User: This nanobody is meant to bind a death-on-curing family toxin, from a type II toxin-antitoxin system of a Candidatus Aenigmatarchaeota archaeon. How does the starting design sit on it?

Target: MKVVYLTIEEVVKIHEDMIKETGGHPGIISYGNLDFTVNQAKIPKNIERIATTLFYGILTSHPFIDGNKRTAISVLETFLEENDARLVAKNEELWNIVHIVSEGKLKFEEVVKWIKEVVKW

Starting design: DVQLVESGGGLVQPGGSLRLSCAASESTFSKSIMAWYRQGPGEQRELVAVIASDGSTYYADSVKGRFTISRDNAKNMVYLLMSNLRPEDTAVYYCNRMAKDPWGQGTQVTVSS

A model of the two together, with the target as the first chain:
């Protein structure tokens, strides 16, 4: 299976579009954190691990001024859709996970396990 | 689907303690992320505590230092030890695999003098 990776530019576009649609202040507070996250997401070959790397990295490193949680969700959804998959978590489940990951309280490998359970092909 | 049965609730005075139990119907439950939630009167269900498959834990700020989540993999059980209980802890408590499963009946905890 050939993976469709997201570029930094695409992630920023997703962020800007999400802020435009839902409110807040667009912008990058740490380009370095964003660059690291996107580049780390190109290393795995498994869709679930790539998705986790993007999602986890945005949530834990907070590369944007505002809307990091909403952006992380949008990036996750977009990446999965580009790779013929979809996120099927209930809203309550999704926001519970987002909260504890953003606090740095759930380890990367546990998030990988969760992603595998809530992705449908 | 995993069937989840909560127990151990009751009426306690402020400052008291309770230990809640969660029994799961499937043996693989011990490898899942497990969580306790609560829903107070007229409130939305909120996440209270999480225990990951590797044993690491997370607590909501409102209960940190007072509640302890634990698991017994041999018995497929998850527990919530609640100490120094406050009236605002009054709620129906539920366990779940991070809101993945159908909700059980829950167990009522009432903190009142």
């Amino acid at each position: 299976m050939k993976v469709v990776y997201l570029t930094i530019e695409e992630v920023v576009k997703i962020h800007e579009d999400m802020i435009k649609e839902t409110g807040g202040h667009p912008g990058i507070i740490s380009y370095g954190n964003l660059d690291f996250t996107v580049n780390q997401a190109k290393i795995p070959k498994n869709i679930e691990r790539i998705a986790t790397t993007l999602f986890y990295g945005i949530l834990t490193s907070h590369p944007f001024i505002d809307g990091n949680k909403r952006t992380a969700i949008s990036v996750l959804e977009t990446f999965l859709e580009e790779n013929d998959a979809r996120l099927v978590a209930k809203n309550e489940e999704l926001w519970n996970i987002v909260h504890i990951v953003s606090e740095g309280k759930l380890k990367f490998e546990e998030v990988v396990k969760w992603i595998k359970e809530v992705v449908k092909w | 689907d995993v069937q989840l049965v909560e127990s151990g609730g009751g009426l306690v005075q402020p400052g008291g303690s309770l230990r809640l139990s969660c029994a799961a119907s499937e043996s693989t439950f011990s490898k899942s992320i497990m969580a306790w939630y609560r829903q107070g009167p007229g409130e939305q269900r909120e996440l209270v505590a999480v225990i990951a498959s590797d044993g690491s834990t997370y607590y909501a700020d409102s209960v940190k230092g007072r509640f302890t989540i634990s698991r017994d993999n041999a018995k497929n059980m998850v527990y919530l030890l609640m100490s120094n209980l406050r009236p605002e802890d009054t709620a129906v408590y539920y366990c779940n695999r991070m809101a993945k499963d159908p909700w059980g009946q829950g167990t009522q905890v009432t903190v009142s003098s």

Advisor: The model cannot place it reliably, so its contacts are unknown. All structures and binding changes here are computed from predicted interfaces, not measured. Residues are numbered sequentially along each chain, without an antibody numbering scheme.

User: The first round makes M98L and K100L in the binder's CDR3. Is the variant better, worse or the same for binding?

Advisor: Worse, by prediction. Two leucines make the loop more hydrophobic, but the binder still finds no settled position. The starting design remains the current lead.

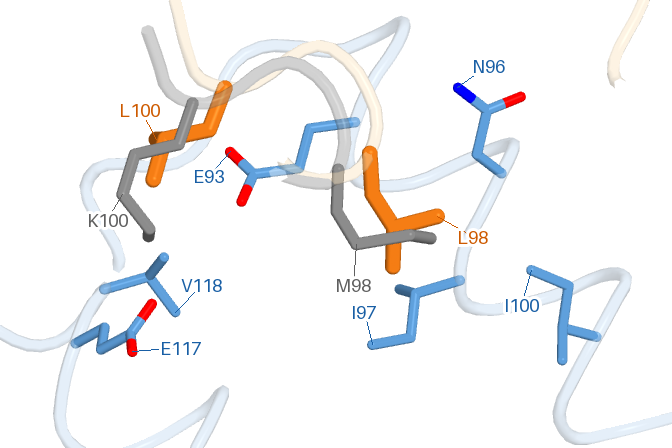
Binder mutations M98L and K100L with target E93, N96, I97 and I100, showing old side chains in gray, new ones in orange and target residues in blue. In every panel, a dashed line is a polar contact in that particular model; only those that persist from model to model count as bonds in the text.

User: Where does S56R in CDR2, with D101N in CDR3, land relative to the current lead?

Advisor: Below it, in the predictions. The pair shifts the charge in the positive direction, but with placement still uncertain, no contact explains the drop.

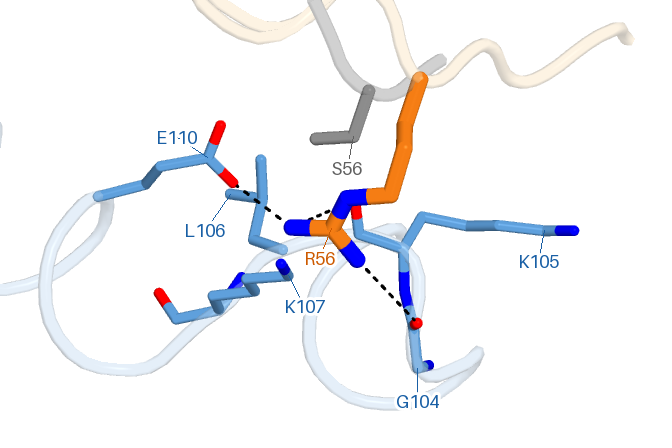
S56R with target K105, L106, K107 and E110.

User: True or false: A52P and S53R, both in CDR2, would cost some binding.

Advisor: True, predicted binding falls. Proline restricts the backbone and arginine adds bulk and charge, though without a dependable pose neither can be blamed.

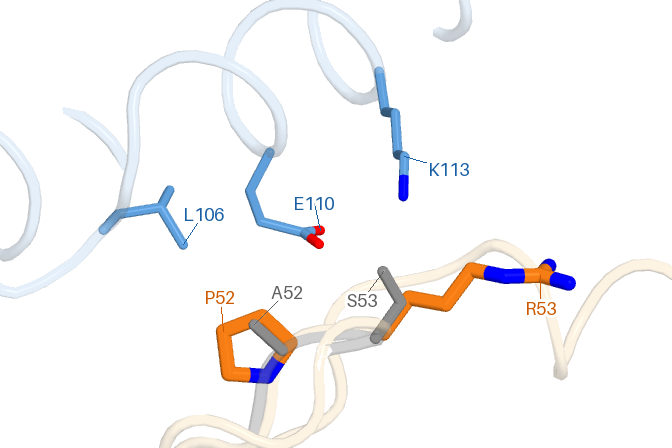
A52P and S53R with target L106, E110 and K113.

User: Is Y58E in CDR2, with K100Q in CDR3, bad news for binding?

Advisor: Yes, modelled binding suffers. An aromatic ring becomes an acid and a positive charge disappears. The docking stays unresolved, and so does the cause.

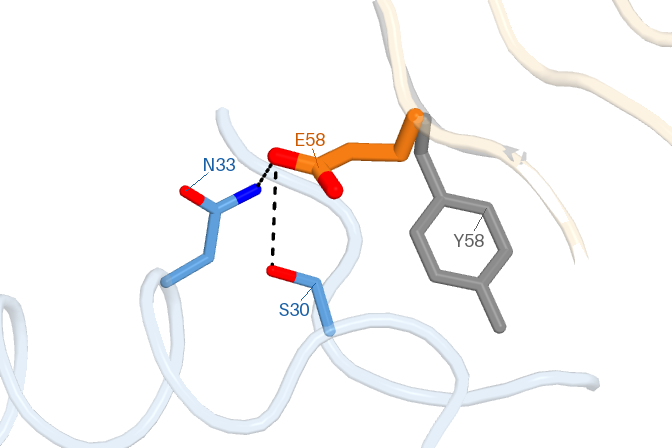
Y58E with target S30 and N33, the old binder laid onto the new pose.

User: Identify the impact of S53A in CDR2 with A99L in CDR3.

Advisor: Predicted binding strength decreases. These more hydrophobic side chains produce no trustworthy interface to interpret, and the starting design stays ahead.

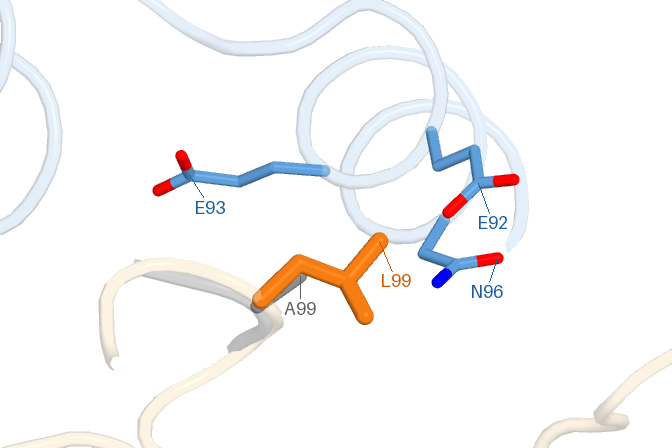
A99L with target E92, E93 and N96.

User: Is D54S in CDR2, with K100G in CDR3, better, worse or the same?

Advisor: Better, by prediction, and a defined pose appears. Binder S54 hydrogen bonds to target E110, and the backbone of binder G100 to target E93. Removing an aspartate plausibly relieves repulsion from E110, though the two mutations cannot be separated. Both carry forward in the current lead.

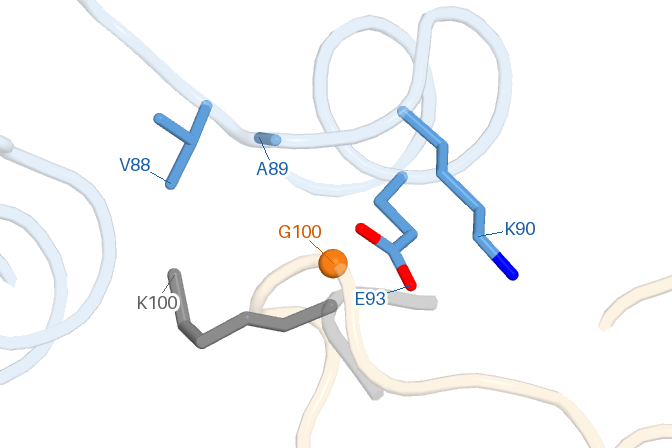
K100G with target V88, A89, K90 and E93, the old binder laid onto the new pose.

User: Binder A52 in CDR2 now rests against target E110. Where does A52G land relative to the current lead?

Advisor: Far above it, in the predictions. G52 only grazes target L106 and E110. Binder S54 gives up its side-chain hydrogen bond, but the backbones of S53, S54 and G55 all gain bonds to E110. Losing the methyl group probably lets the loop curl around the glutamate and offer it several backbone NH groups. This becomes the current lead.

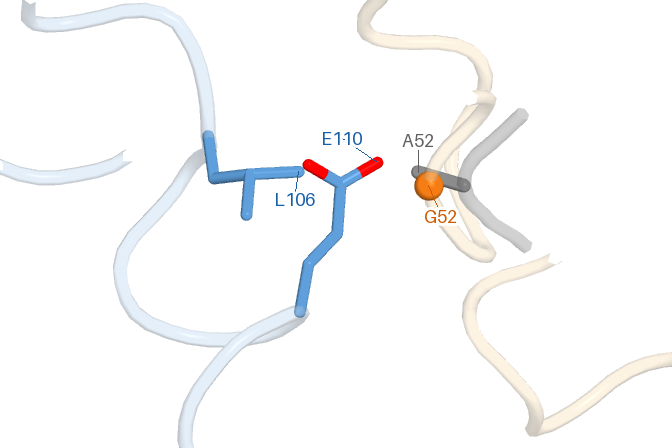
A52G with target L106 and E110.

User: Binder S54 lies against target E110 and bonds to it through the backbone. S56 bonds to E110 through both backbone and side chain, and contacts target L106. True or false: S54G with S56V would cost binding.

Advisor: True, the predicted loss is large, and the pose becomes uncertain. Both hydroxyls disappear, and glycine may loosen the loop. Losing the S56 side-chain bond is a likely contributor.

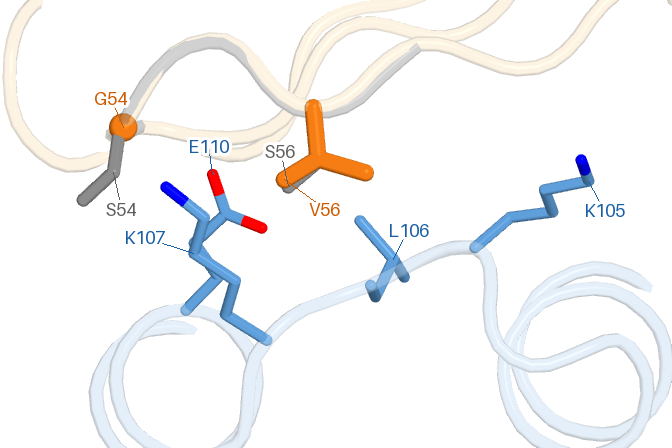
S54G and S56V with target L106, K107 and E110, the variant laid onto the earlier pose.

User: Binder I33 in CDR1 nestles against target L106 and W114, while S56 holds E110. Is I33V with S56A bad news?

Advisor: Yes, modelled binding suffers badly, and the binder no longer docks reliably. Valine may fall short of the hydrophobic patch, and alanine has no hydroxyl for E110. Either or both could be responsible.

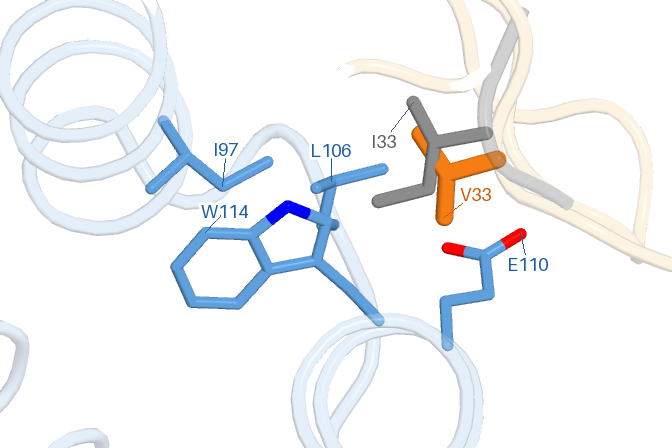
I33V with target I97, L106, E110 and W114.

User: Binder G52 skims target L106 and E110, the same residues S56 contacts. Identify the impact of G52L with S56N.

Advisor: Predicted binding strength decreases sharply, leaving no dependable pose. Leucine probably crowds the loop. Asparagine can donate hydrogen bonds, but may be too long to reproduce serine's geometry.

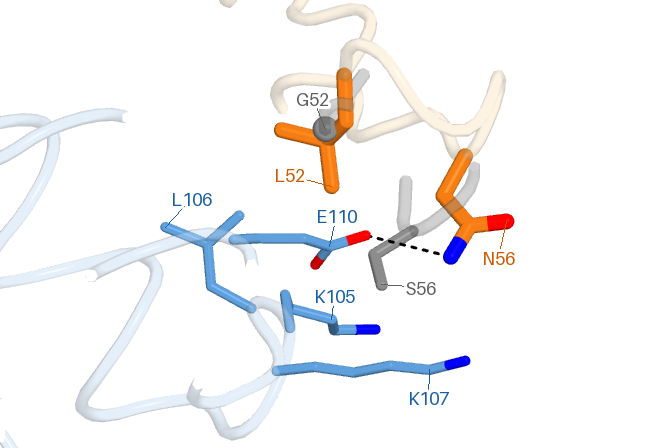
G52L and S56N with target K105, L106, K107 and E110.

User: Now S54R alone, replacing the serine tucked against target E110. Better, worse or the same?

Advisor: Far worse, by prediction, and the placement is lost. Arginine might seem a natural partner for glutamate, but this loop holds E110 largely through its backbone. A long side chain may disrupt that fit or meet repulsion from target K107 and K113.

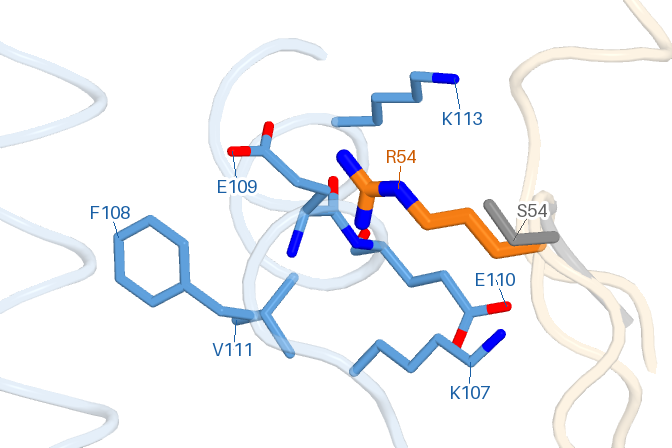
S54R with target K107, E109, E110 and K113, the variant laid onto the earlier pose.

User: Binder T57 in CDR2 brushes target K105. M98 in CDR3 lies on target N96 and I97, with a backbone hydrogen bond to W114. Where does T57S with M98F land?

Advisor: Far below the current lead, in the predictions. S57 keeps the faint contact. F98 retains N96 and I97 and reaches target I100, but the W114 bond is gone. The rigid ring may displace the backbone where flexible methionine fits, although T57S could also contribute.

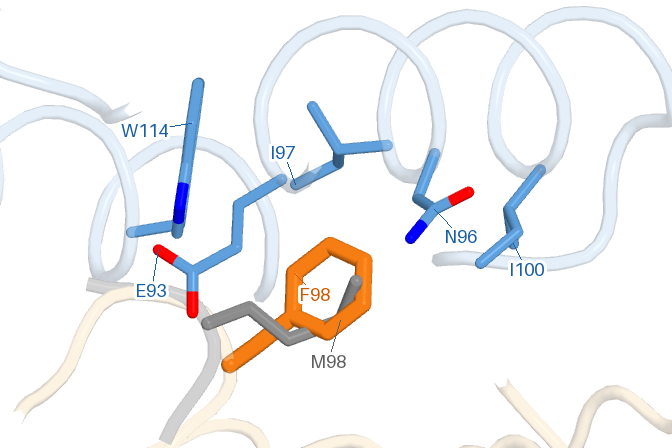
M98F with target N96, I97, I100 and W114.

User: Both binder S54 and S56 bond to target E110. True or false: S54D with S56P would cost binding.

Advisor: True, a great deal of predicted binding is lost. D54 puts a negative charge beside E110, and P56, lacking both backbone NH and hydroxyl, makes no lasting contact. Binder G55 releases E110, and Y58 leaves target H99. Binder R45 gains a salt bridge to target E92, and S53 gains hydrogen bonds to E110 and K113, but these apparently cannot compensate.

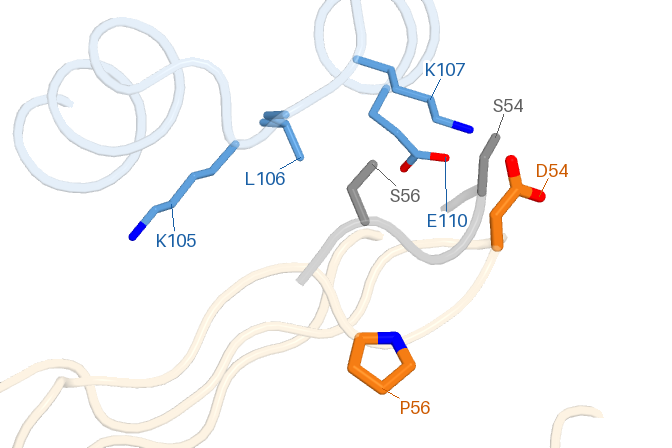
S54D and S56P with target K105, L106, K107 and E110.

User: Binder Y58 in CDR2 hydrogen bonds to target H99 and sits against H99, I100 and K105. D101 in CDR3 is only loosely near target K90 and E93. Is Y58W with D101G bad news?

Advisor: No, good news: modelled binding rises. W58 leaves H99, keeps I100 and K105, and hydrogen bonds to target E103. G101 has no persistent partner, while binder A99 now meets target E117. The indole's broad face and NH seem to suit this spot, and removing an acid near E93 may also help. Both mutations join the current lead.

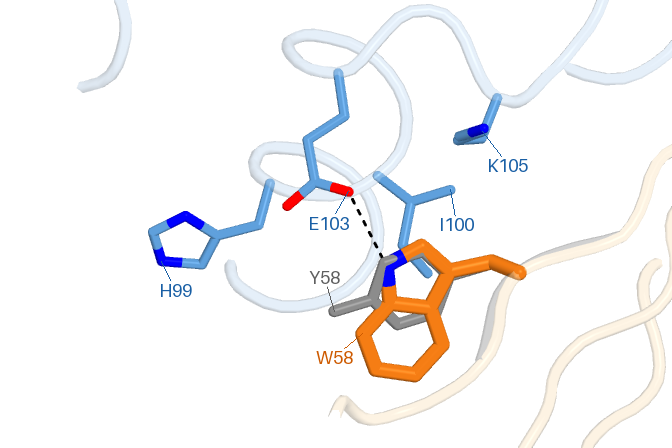
Y58W with target H99, I100, E103 and K105.

User: Binder S53 bonds to target E110 through its backbone, and S56 still holds E110 and L106. Identify the impact of S53D with S56Y.

Advisor: Predicted binding strength decreases steeply. D53 keeps the backbone bond and adds a salt bridge to target K113, but Y56 trades its old partners for target K107. Binder Y37 gains contact with target E93, and S54 swaps packing for a side-chain bond to E110. Meanwhile binder G55 loses E110 and S32 loses target E117. Tyrosine is probably too large for serine's niche.

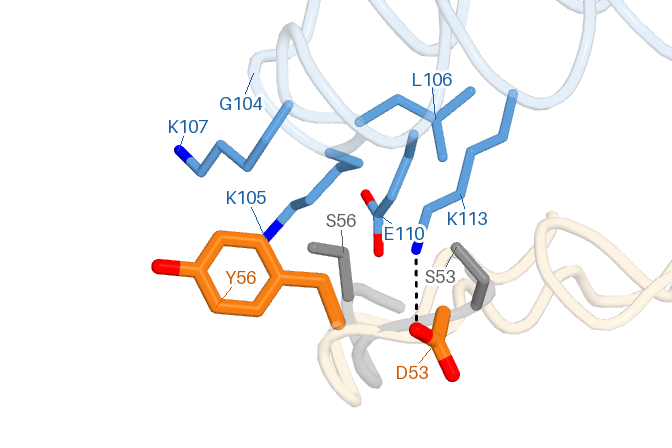
S53D and S56Y with target L106, K107, E110 and K113.

User: Binder I33 contacts target L106 and W114, and W58 contacts target I100, K105 and E103. Is I33Y with W58L better, worse or the same?

Advisor: Far worse, by prediction, with no reliable docking. Tyrosine may overfill the space at 33, while leucine at 58 offers less surface and cannot bond to E103. Their separate effects are unknown.

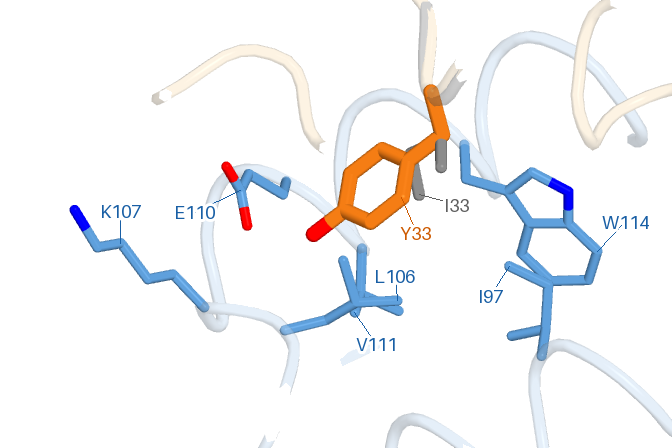
I33Y with target I97, L106, E110 and W114, the variant laid onto the earlier pose.

User: Binder G52 has only glancing contact with target L106 and E110. Where does G52A land relative to the current lead?

Advisor: Far below it, in the predictions. A52 itself just grazes target K105, L106 and E110. Binder S53 and S54 gain side-chain bonds to E110, and S54 shifts its packing from E110 to K107. However, G55 loses its backbone bond to E110, and I33 leaves W114. One methyl group seems enough to reshape the loop, mirroring the A52G round.

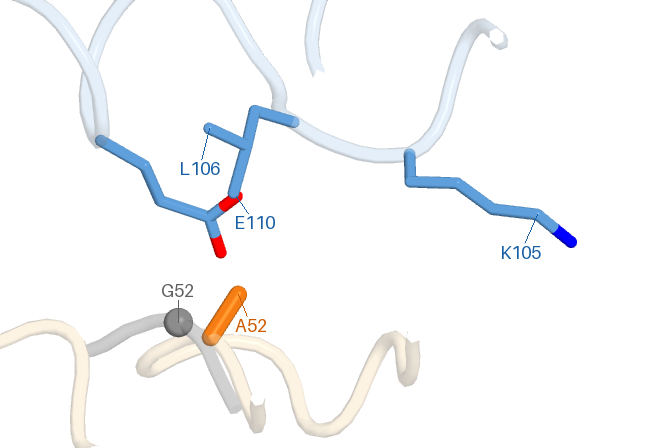
G52A with target K105, L106 and E110.

User: Which design is best overall?

Advisor: The one carrying A52G, D54S, Y58W, K100G and D101G. It has a confidently modelled interface and is predicted to bind far better than the start.

Final design: DVQLVESGGGLVQPGGSLRLSCAASESTFSKSIMAWYRQGPGEQRELVAVIGSSGSTWYADSVKGRFTISRDNAKNMVYLLMSNLRPEDTAVYYCNRMAGGPWGQGTQVTVSS

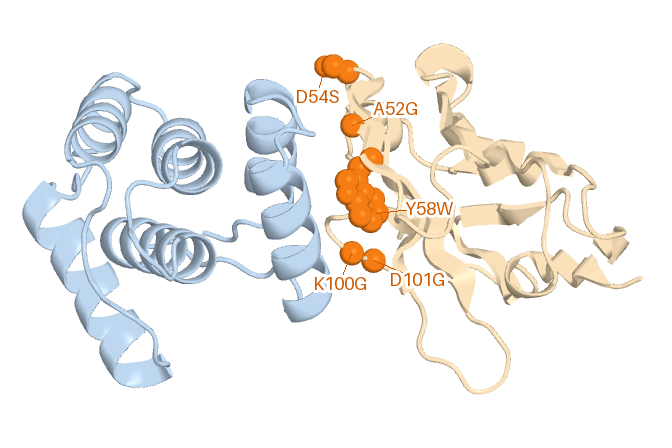
The whole final complex, with the target pale blue, the binder pale orange and side chains that differ from the start as orange spheres.

User: What does this target want from a binder?

Advisor: The predictions favor a compact CDR2 that cups target E110 with the backbones of binder residues 53 to 56 and the S56 hydroxyl. Single mutations support glycine at 52 and serine over arginine at 54. Every replacement of S56 fares worse, though always alongside another mutation.

They also favor well-fitted hydrophobic contacts: binder I33 on target L106 and W114, V50 and W58 on target I100, L47 on N96, and M98 on N96 and I97. Polar links complete the interface, from binder W58 to target E103, the M98 backbone to W114, and S32 and R97 to E117, the last a salt bridge. Glycines at binder 100 and 101 accompany gains, but neither is tested alone.

The predictions argue against bulk at 52, 54 or 56, an acid at 54, and proline at 56. Extra contacts elsewhere do not appear to repay a weakened hold on E110.